Designing a nanobody against a DUF3846 domain-containing protein

A binder at this site must cope with aromatic rings, exposed backbone and charges of both signs, all close together. The target is a DUF3846 domain-containing protein from an Oscillospiraceae bacterium, and the binder is a nanobody. All structures and binding changes here come from computation, and none has been measured.

Target sequence: MSKIRVLIKQPGEKARWEEIENDYKTMQQIVGGYVERIRIFSDLAILCNEEGKLRDLPYNLNVLGVDFVGTVIFVGVGRREFKNCPADVPATFRSLEVEP

Starting nanobody: EVQLVESGGGLVQAGESLRLSCAASGSLSEIILMGWYRQPPGKQREGVAAIRSDGRKEYAESVKGRFAISKANAKNTVYLQMNSLRPEDTAVYYCKVKDLVPDYWGQGTQVTVSS

In silico complex, binder last:
């Protein structure tokens, strides 16, 4: 499996770039449960915990009117696989502060 | 391209059983979940049963104890055994396959339960 570069954002923390394995198990470990996929743009999705609101996970951020709770992953979207998160995502969303 | 082939629907009397199957074929990368949804007449589509890649099974409350989901990994096929059918189970049943990136849906198979 190849690694992809993603942005990880935890509640109350700045986002950070990370390289992760491009597989479901790794994404589950990061979000802490079964993964929900929310498509933001044709090339961008946010992954989050499918049961996050049920489990009362802490508020994280709002993206284009969608509220996210718990840890999220910003990933690039291909046809049948995820890919590197677009490099311009930090500039696209003003409220998304990123660690140097 | 991914194709889902559903079978096993039909007309039965209340109390009888049906077994639905759904075979997935084509370019799948990593099947996360396979399951069944249904759309009763005049109602919105609702979840019925699902089996996740780790083997965990989930059921709607209205079907617990009557329906059983299973899969044959070698065939990328999911089954729904529907026992003790009731008229309120009448619906178009849709197979769903959640792959790593996209979701796939079947065309639907009619299940009609007469009293």
């Amino acid at each position: 499996m190849s690694k992809i570069r993603v942005l990880i954002k935890q509640p109350g923390e700045k986002a950070r770039w990370e390289e992760i394995e491009n597989d479901y198990k790794t994404m589950q470990q990061i979000v802490g449960g079964y993964v929900e996929r929310i498509r933001i743009f044709s090339d961008l999705a946010i992954l989050c915990n499918e049961e996050g609101k049920l489990r009362d996970l802490p508020y994280n951020l709002n993206v284009l009117g969608v509220d996210f709770v718990g840890t999220v992953i910003f990933v690039g979207v291909g046809r049948r696989e995820f890919k590197n998160c677009p490099a311009d995502v930090p500039a696209t969303f003003r409220s998304l502060e990123v660690e140097p | 391209e991914v194709q889902l082939v559903e079978s096993g629907g039909g007309l039965v009397q209340a109390g009888e059983s049906l077994r639905l199957s759904c075979a997935a074929s084509g370019s799948l990368s990593e099947i996360i979940l396979m399951g069944w949804y249904r759309q009763p007449p005049g109602k919105q589509r609702e979840g019925v049963a699902a089996i996740r890649s780790d083997g965990r099974k989930e059921y709607a409350e209205s079907v617990k104890g009557r329906f059983a989901i299973s899969k044959a990994n070698a065939k990328n096929t999911v089954y729904l055994q529907m026992n003790s059918l009731r008229p309120e189970d009448t619906a178009v049943y849709y197979c769903k396959v959640k792959d790593l990136v996209p979701d796939y849906w079947g065309q639907g198979t009619q299940v009609t339960v007469s009293s």

Residues are numbered sequentially along each chain, without an antibody numbering scheme. Every swap is in the nanobody, and each mutant is compared with the parent sequence, the best design up to that point.

What does S27P do in CDR1? Predicted affinity increases. Serine hydrogen-bonds to the target's R80 through both side chain and backbone. Proline gives up the side-chain bond but keeps the backbone bond and still rests against R80, so the gain may come from a stiffer loop. S27P joins the parent sequence.

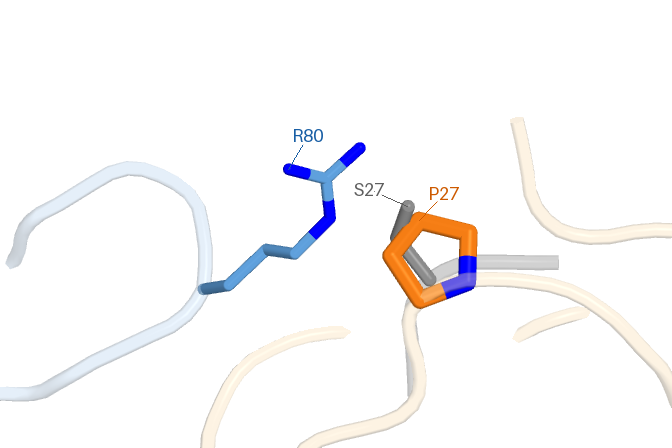
S27P beside the target's R80, with the old side chain gray, the new one orange and target residues blue. These views use one predicted model apiece and draw its polar contacts as dashes; the text counts only contacts that most of the models share.

How does V101L fare in CDR3? Computed binding goes down sharply, and the mutant cannot be placed reliably on the target. The parent's valine fits against target residues R80, E81 and F82 while its backbone bonds to R37. That space may be too tight for a larger side chain. Valine stays.

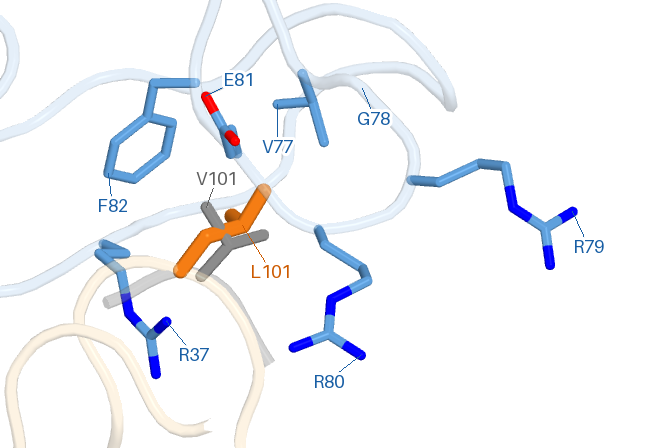
V101L among target residues R37, V77, R80, E81 and F82.

What follows from I32M in CDR1? The swap is predicted to strengthen binding. Isoleucine touches the target's Y24, whereas the longer, flexible methionine also reaches R37, which plausibly fills the interface better. Elsewhere, the binder's E30 meets target D23, and its K98 pairs with target E50. Methionine is carried forward.

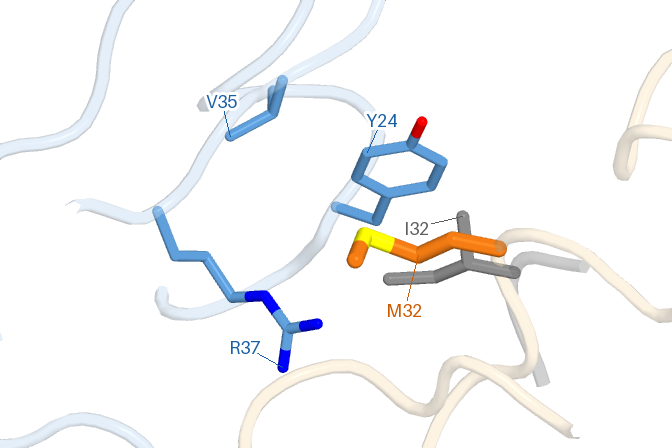
I32M with target residues Y24, V35 and R37.

And M32V at the same position? Predicted affinity decreases. Valine keeps the contact with target Y24 but falls short of R37, and the binder's E30 loses touch with D23. Reach appears to matter here, beyond simply being hydrophobic. The parent keeps methionine.

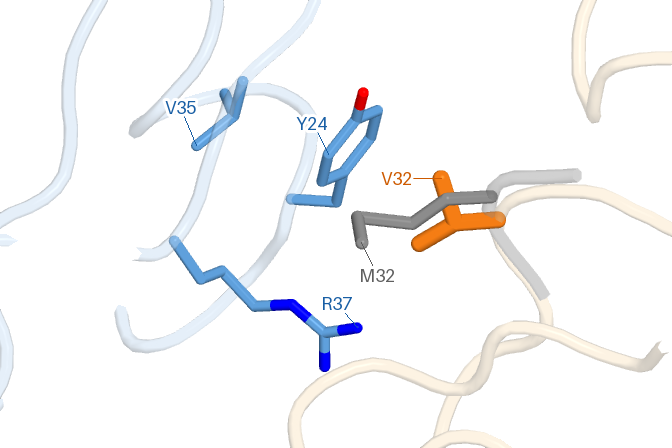
M32V with target residues Y24, V35 and R37.

What happens with P27T/S29P/V101I, spanning CDR1 and CDR3? Computed binding falls steeply, and no dependable complex emerges. In the parent, P27 lies against target R80, S29 only grazes it, and V101 sits by R80, E81 and F82. Enlarging V101 is again a suspect, but the CDR1 swaps could be equally responsible. None is kept.

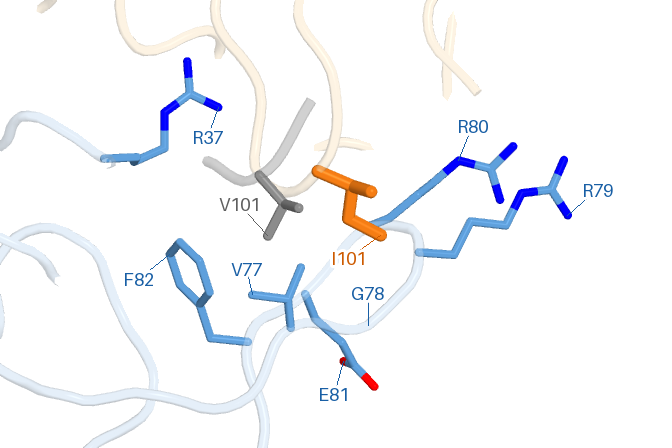
V101I near target residues R37, R80, E81 and F82, with the mutant laid onto the earlier design's pose.

How does P27E/R52L compare? It is predicted to weaken binding greatly, and its position on the target is uncertain. The swaps remove the proline beside target R80 and a CDR2 arginine that lies against Y34 and forms a salt bridge with E50. Leucine cannot supply that charge, though its effect cannot be separated from that of P27E. The parent is unchanged.

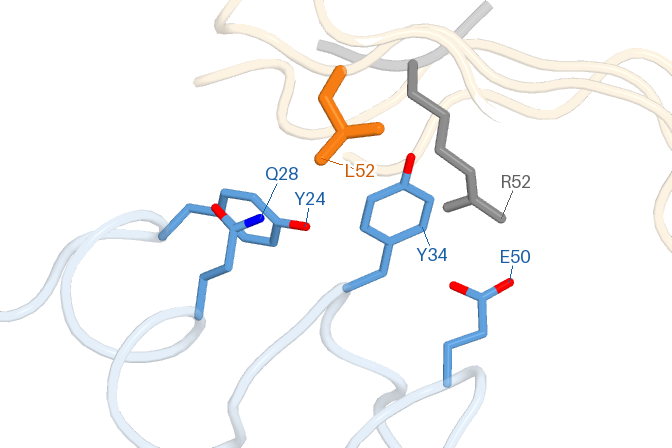
R52L with target residues Y24, Q28, Y34 and E50.

What is the effect of L100Q in CDR3? Predicted affinity drops. Leucine nestles against the target's Y24 and F82. Glutamine leaves Y24, touches E81 and F82, and adds hydrogen bonds to N22 and the F82 backbone, while the binder's M32–R37 contact and K98–E50 salt bridge disappear. The new polar bonds apparently do not repay these losses, so leucine remains.

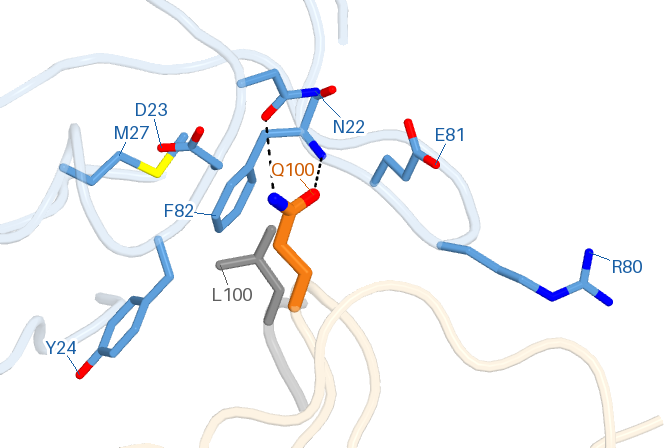
L100Q among target residues N22, Y24, M27, E81 and F82.

Where does D54G/D99E/L100I lead? Computed binding goes far down, with no trustworthy pose. In the parent, D54 of CDR2 hydrogen-bonds to target Y34, while D99 and L100 bond to R37 through their backbones. Glycine removes the side chain at Y34, and isoleucine changes the shape offered to Y24 and F82. Any of the swaps could contribute, and all are dropped.

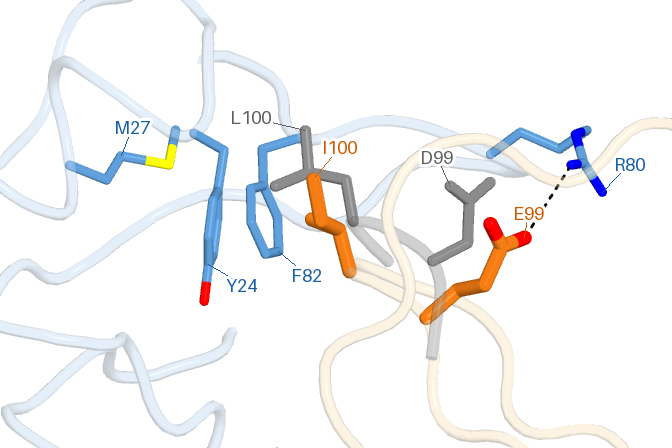
L100I and D99E with target residues Y24, M27, R80 and F82.

What does R56G do in CDR2? Predicted affinity decreases markedly. Arginine lies along the target's Y34 and makes a salt bridge with E51, whereas glycine scarcely brushes the ring. A long, positive side chain seems well suited to this pairing of an aromatic residue and an acid. R56 is retained.

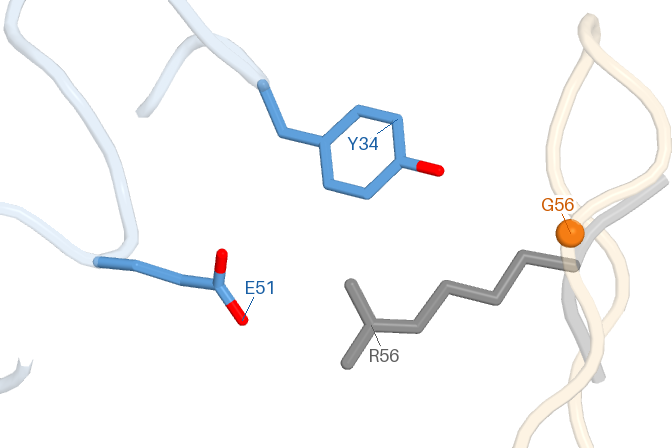
R56G beside target residues Y34 and E51.

What about R52H/P102I, in CDR2 and CDR3? Computed binding goes up. Histidine stays against target Y34 without arginine's salt bridge to E50, and isoleucine, like proline, makes only glancing contact around R37 and R79. The binder's L100 now reaches target M27, while M32 and K98 leave R37, ending a close approach between the positive charges of K98 and R37. This mutant cannot show which swap helps, and both enter the parent sequence.

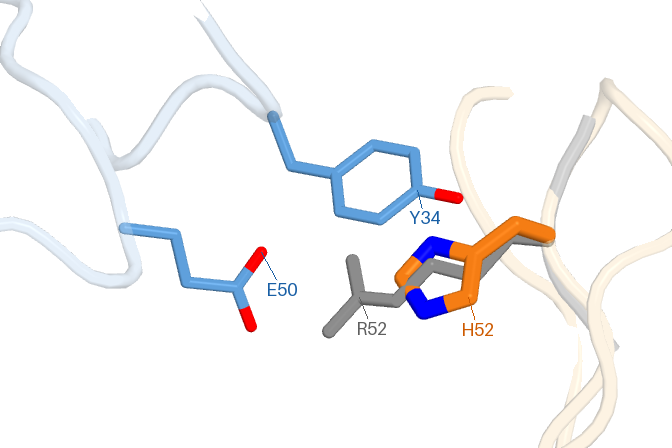
R52H beside target residues Y34 and E50.

How does L33R/E58K/K98E, with a swap in each CDR, turn out? It is predicted to strengthen binding. Where leucine has no steady contact, R33 bonds to the backbone of target V35 and forms a salt bridge with E50. K58 also pairs with E50, replacing a glutamate that sits near the like-charged E51. E98 gives up lysine's salt bridge, by now with target E36, and the binder's M32 gains contact with V35. Better charge matching is a likely explanation, although no swap is tested alone. All are carried forward.

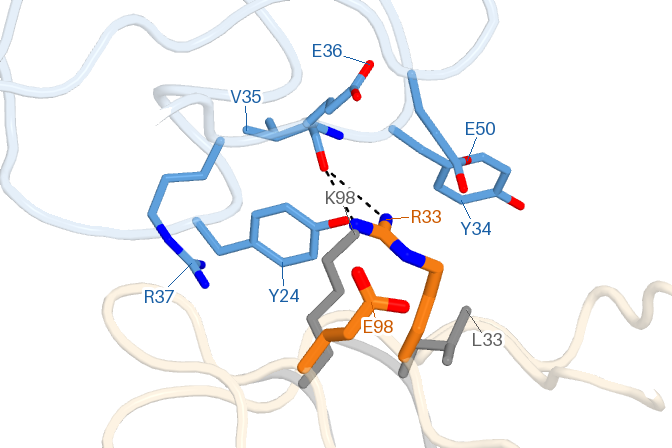
L33R and K98E with target residues Y34, V35, E36, R37 and E50.

What comes of L100K? Predicted affinity falls a long way. Lysine still touches target M27 and F82, and adds hydrogen bonds to N22 and a salt bridge with E81. Yet it abandons Y24, as glutamine does, and the binder's M32 loses V35. This hydrophobic cluster probably suits leucine better than a polar tip, even one that finds partners. Leucine stays.

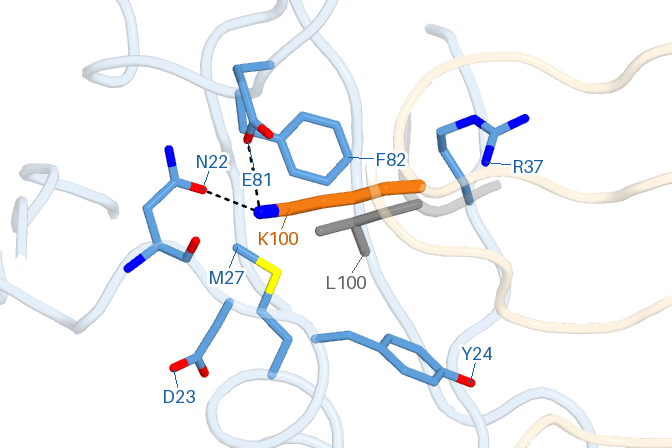
L100K among target residues N22, Y24, M27, E81 and F82.

How does M32I/R56K/K58E perform? Computed binding goes down. Isoleucine touches target Y24 but misses V35. K56 remains against Y34 but lacks arginine's salt bridge with E51, and E58 turns attraction to E50 into a like-charge encounter. The binder's R33 also loses its bond to the V35 backbone. Each loss could matter, and the parent stands.

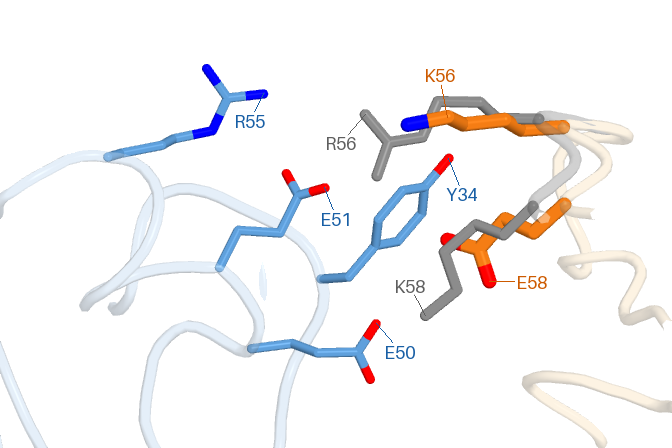
R56K and K58E with target residues Y34, E50, E51 and R55.

What results from M32W/S53I/L100I? The mutant is predicted to bind much more weakly. Tryptophan spreads across target Y24, M27, V35 and F82, and I53 in CDR2 meets Y24, which serine only skims. However, I100 loses Y24 and M27, and the binder's E30 loses its hold on D23 and Y24. The bulky ring may crowd its neighbors out, but the swaps are not tested separately. None is adopted.

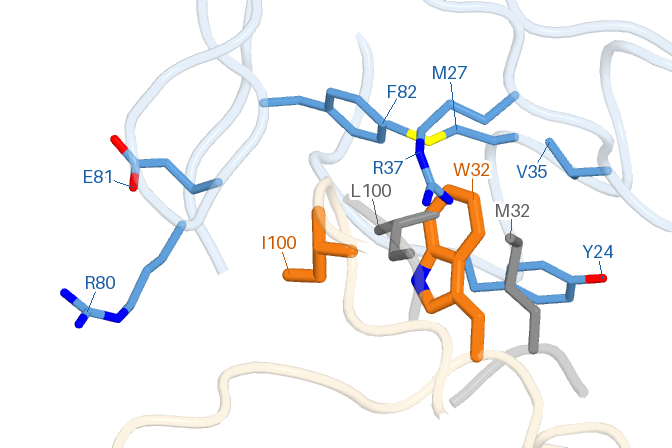
L100I and M32W with target residues Y24, M27, V35, R37 and F82.

What does the reversion I102P do? Predicted affinity decreases sharply. Neither residue does more than graze the target near R37 and R80, so direct contacts explain little. With proline, the binder's L100 loses target M27 and its backbone bond to R37, and M32 shifts from V35 to R37, despite a new salt bridge from the binder's E98 to R37. Isoleucine may let CDR3 take a better shape. It matters in this background and is kept.

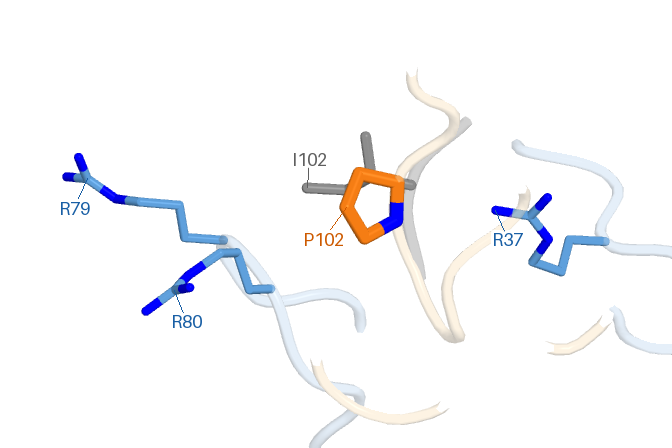
I102P near target residues R37, R79 and R80.

What happens with D54S in CDR2? Computed binding goes down steeply. Serine still touches target Y34 but lacks aspartate's hydrogen bond to it. The binder's H52 and R56 gain contacts with E50, while E30 and R33 lose their bonds to the backbones of Y24 and V35. Aspartate may therefore help seat the wider interface, and it remains.

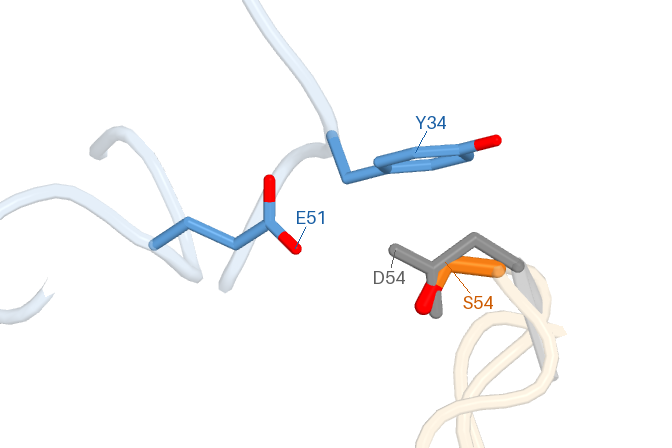
D54S by target residues Y34 and E51, with the old binder laid onto the new pose.

How does D103E fare in CDR3? It is predicted to weaken binding. Aspartate forms a salt bridge with target R37, but glutamate hardly reaches that residue. The charge is the same, so the extra carbon probably misplaces it. A new contact between the binder's L100 and target D23 does not compensate, and aspartate stays.

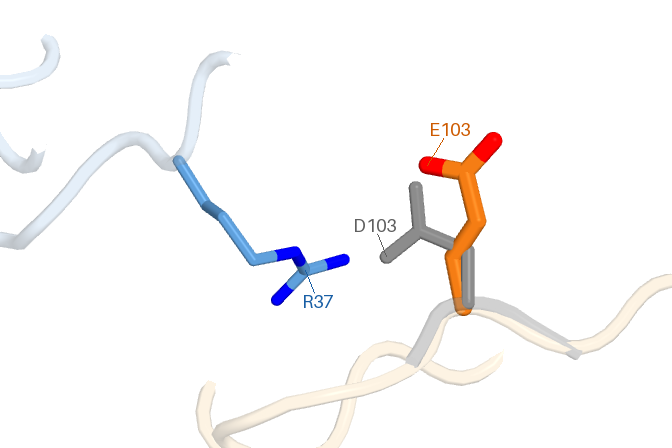
D103E beside the target's R37.

The best design overall carries S27P/I32M/L33R/R52H/E58K/K98E/P102I. Its predicted affinity is far higher than that of the starting nanobody, and its interface is modelled with confidence.

Final nanobody: EVQLVESGGGLVQAGESLRLSCAASGPLSEIMRMGWYRQPPGKQREGVAAIHSDGRKKYAESVKGRFAISKANAKNTVYLQMNSLRPEDTAVYYCKVEDLVIDYWGQGTQVTVSS

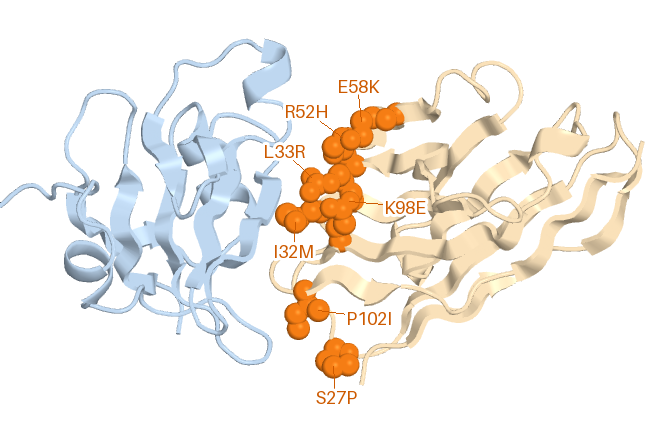
The final complex, with the target pale blue, the binder pale orange and side chains that differ from the start as orange spheres.

The predictions favor a binder that covers the target's Y24, M27, V35 and F82 with well-fitted hydrophobic side chains: flexible methionine at binder position 32 and leucine at 100. Beside target R80, they favor proline at 27 and a compact valine at 101. Target R37 takes backbone hydrogen bonds from binder positions 99 to 101 and a salt bridge from the short acid D103, with isoleucine preferred to proline at 102. Around target Y34, they favor the binder's D54 as a hydrogen-bond partner and R56 along the ring, with H52 accommodated alongside. The acidic E50 and E51 are best met by positive side chains, here the binder's R33, K58 and R56.

The predictions argue against polar side chains at binder position 100, enlarging 101, shortening 32, trimming 54 or 56, and lengthening 103. On weaker evidence from combined swaps, they also disfavor tryptophan at 32 and an acid at 58. Added hydrogen bonds or salt bridges are not expected to help when they cost the hydrophobic fit against the target's Y24.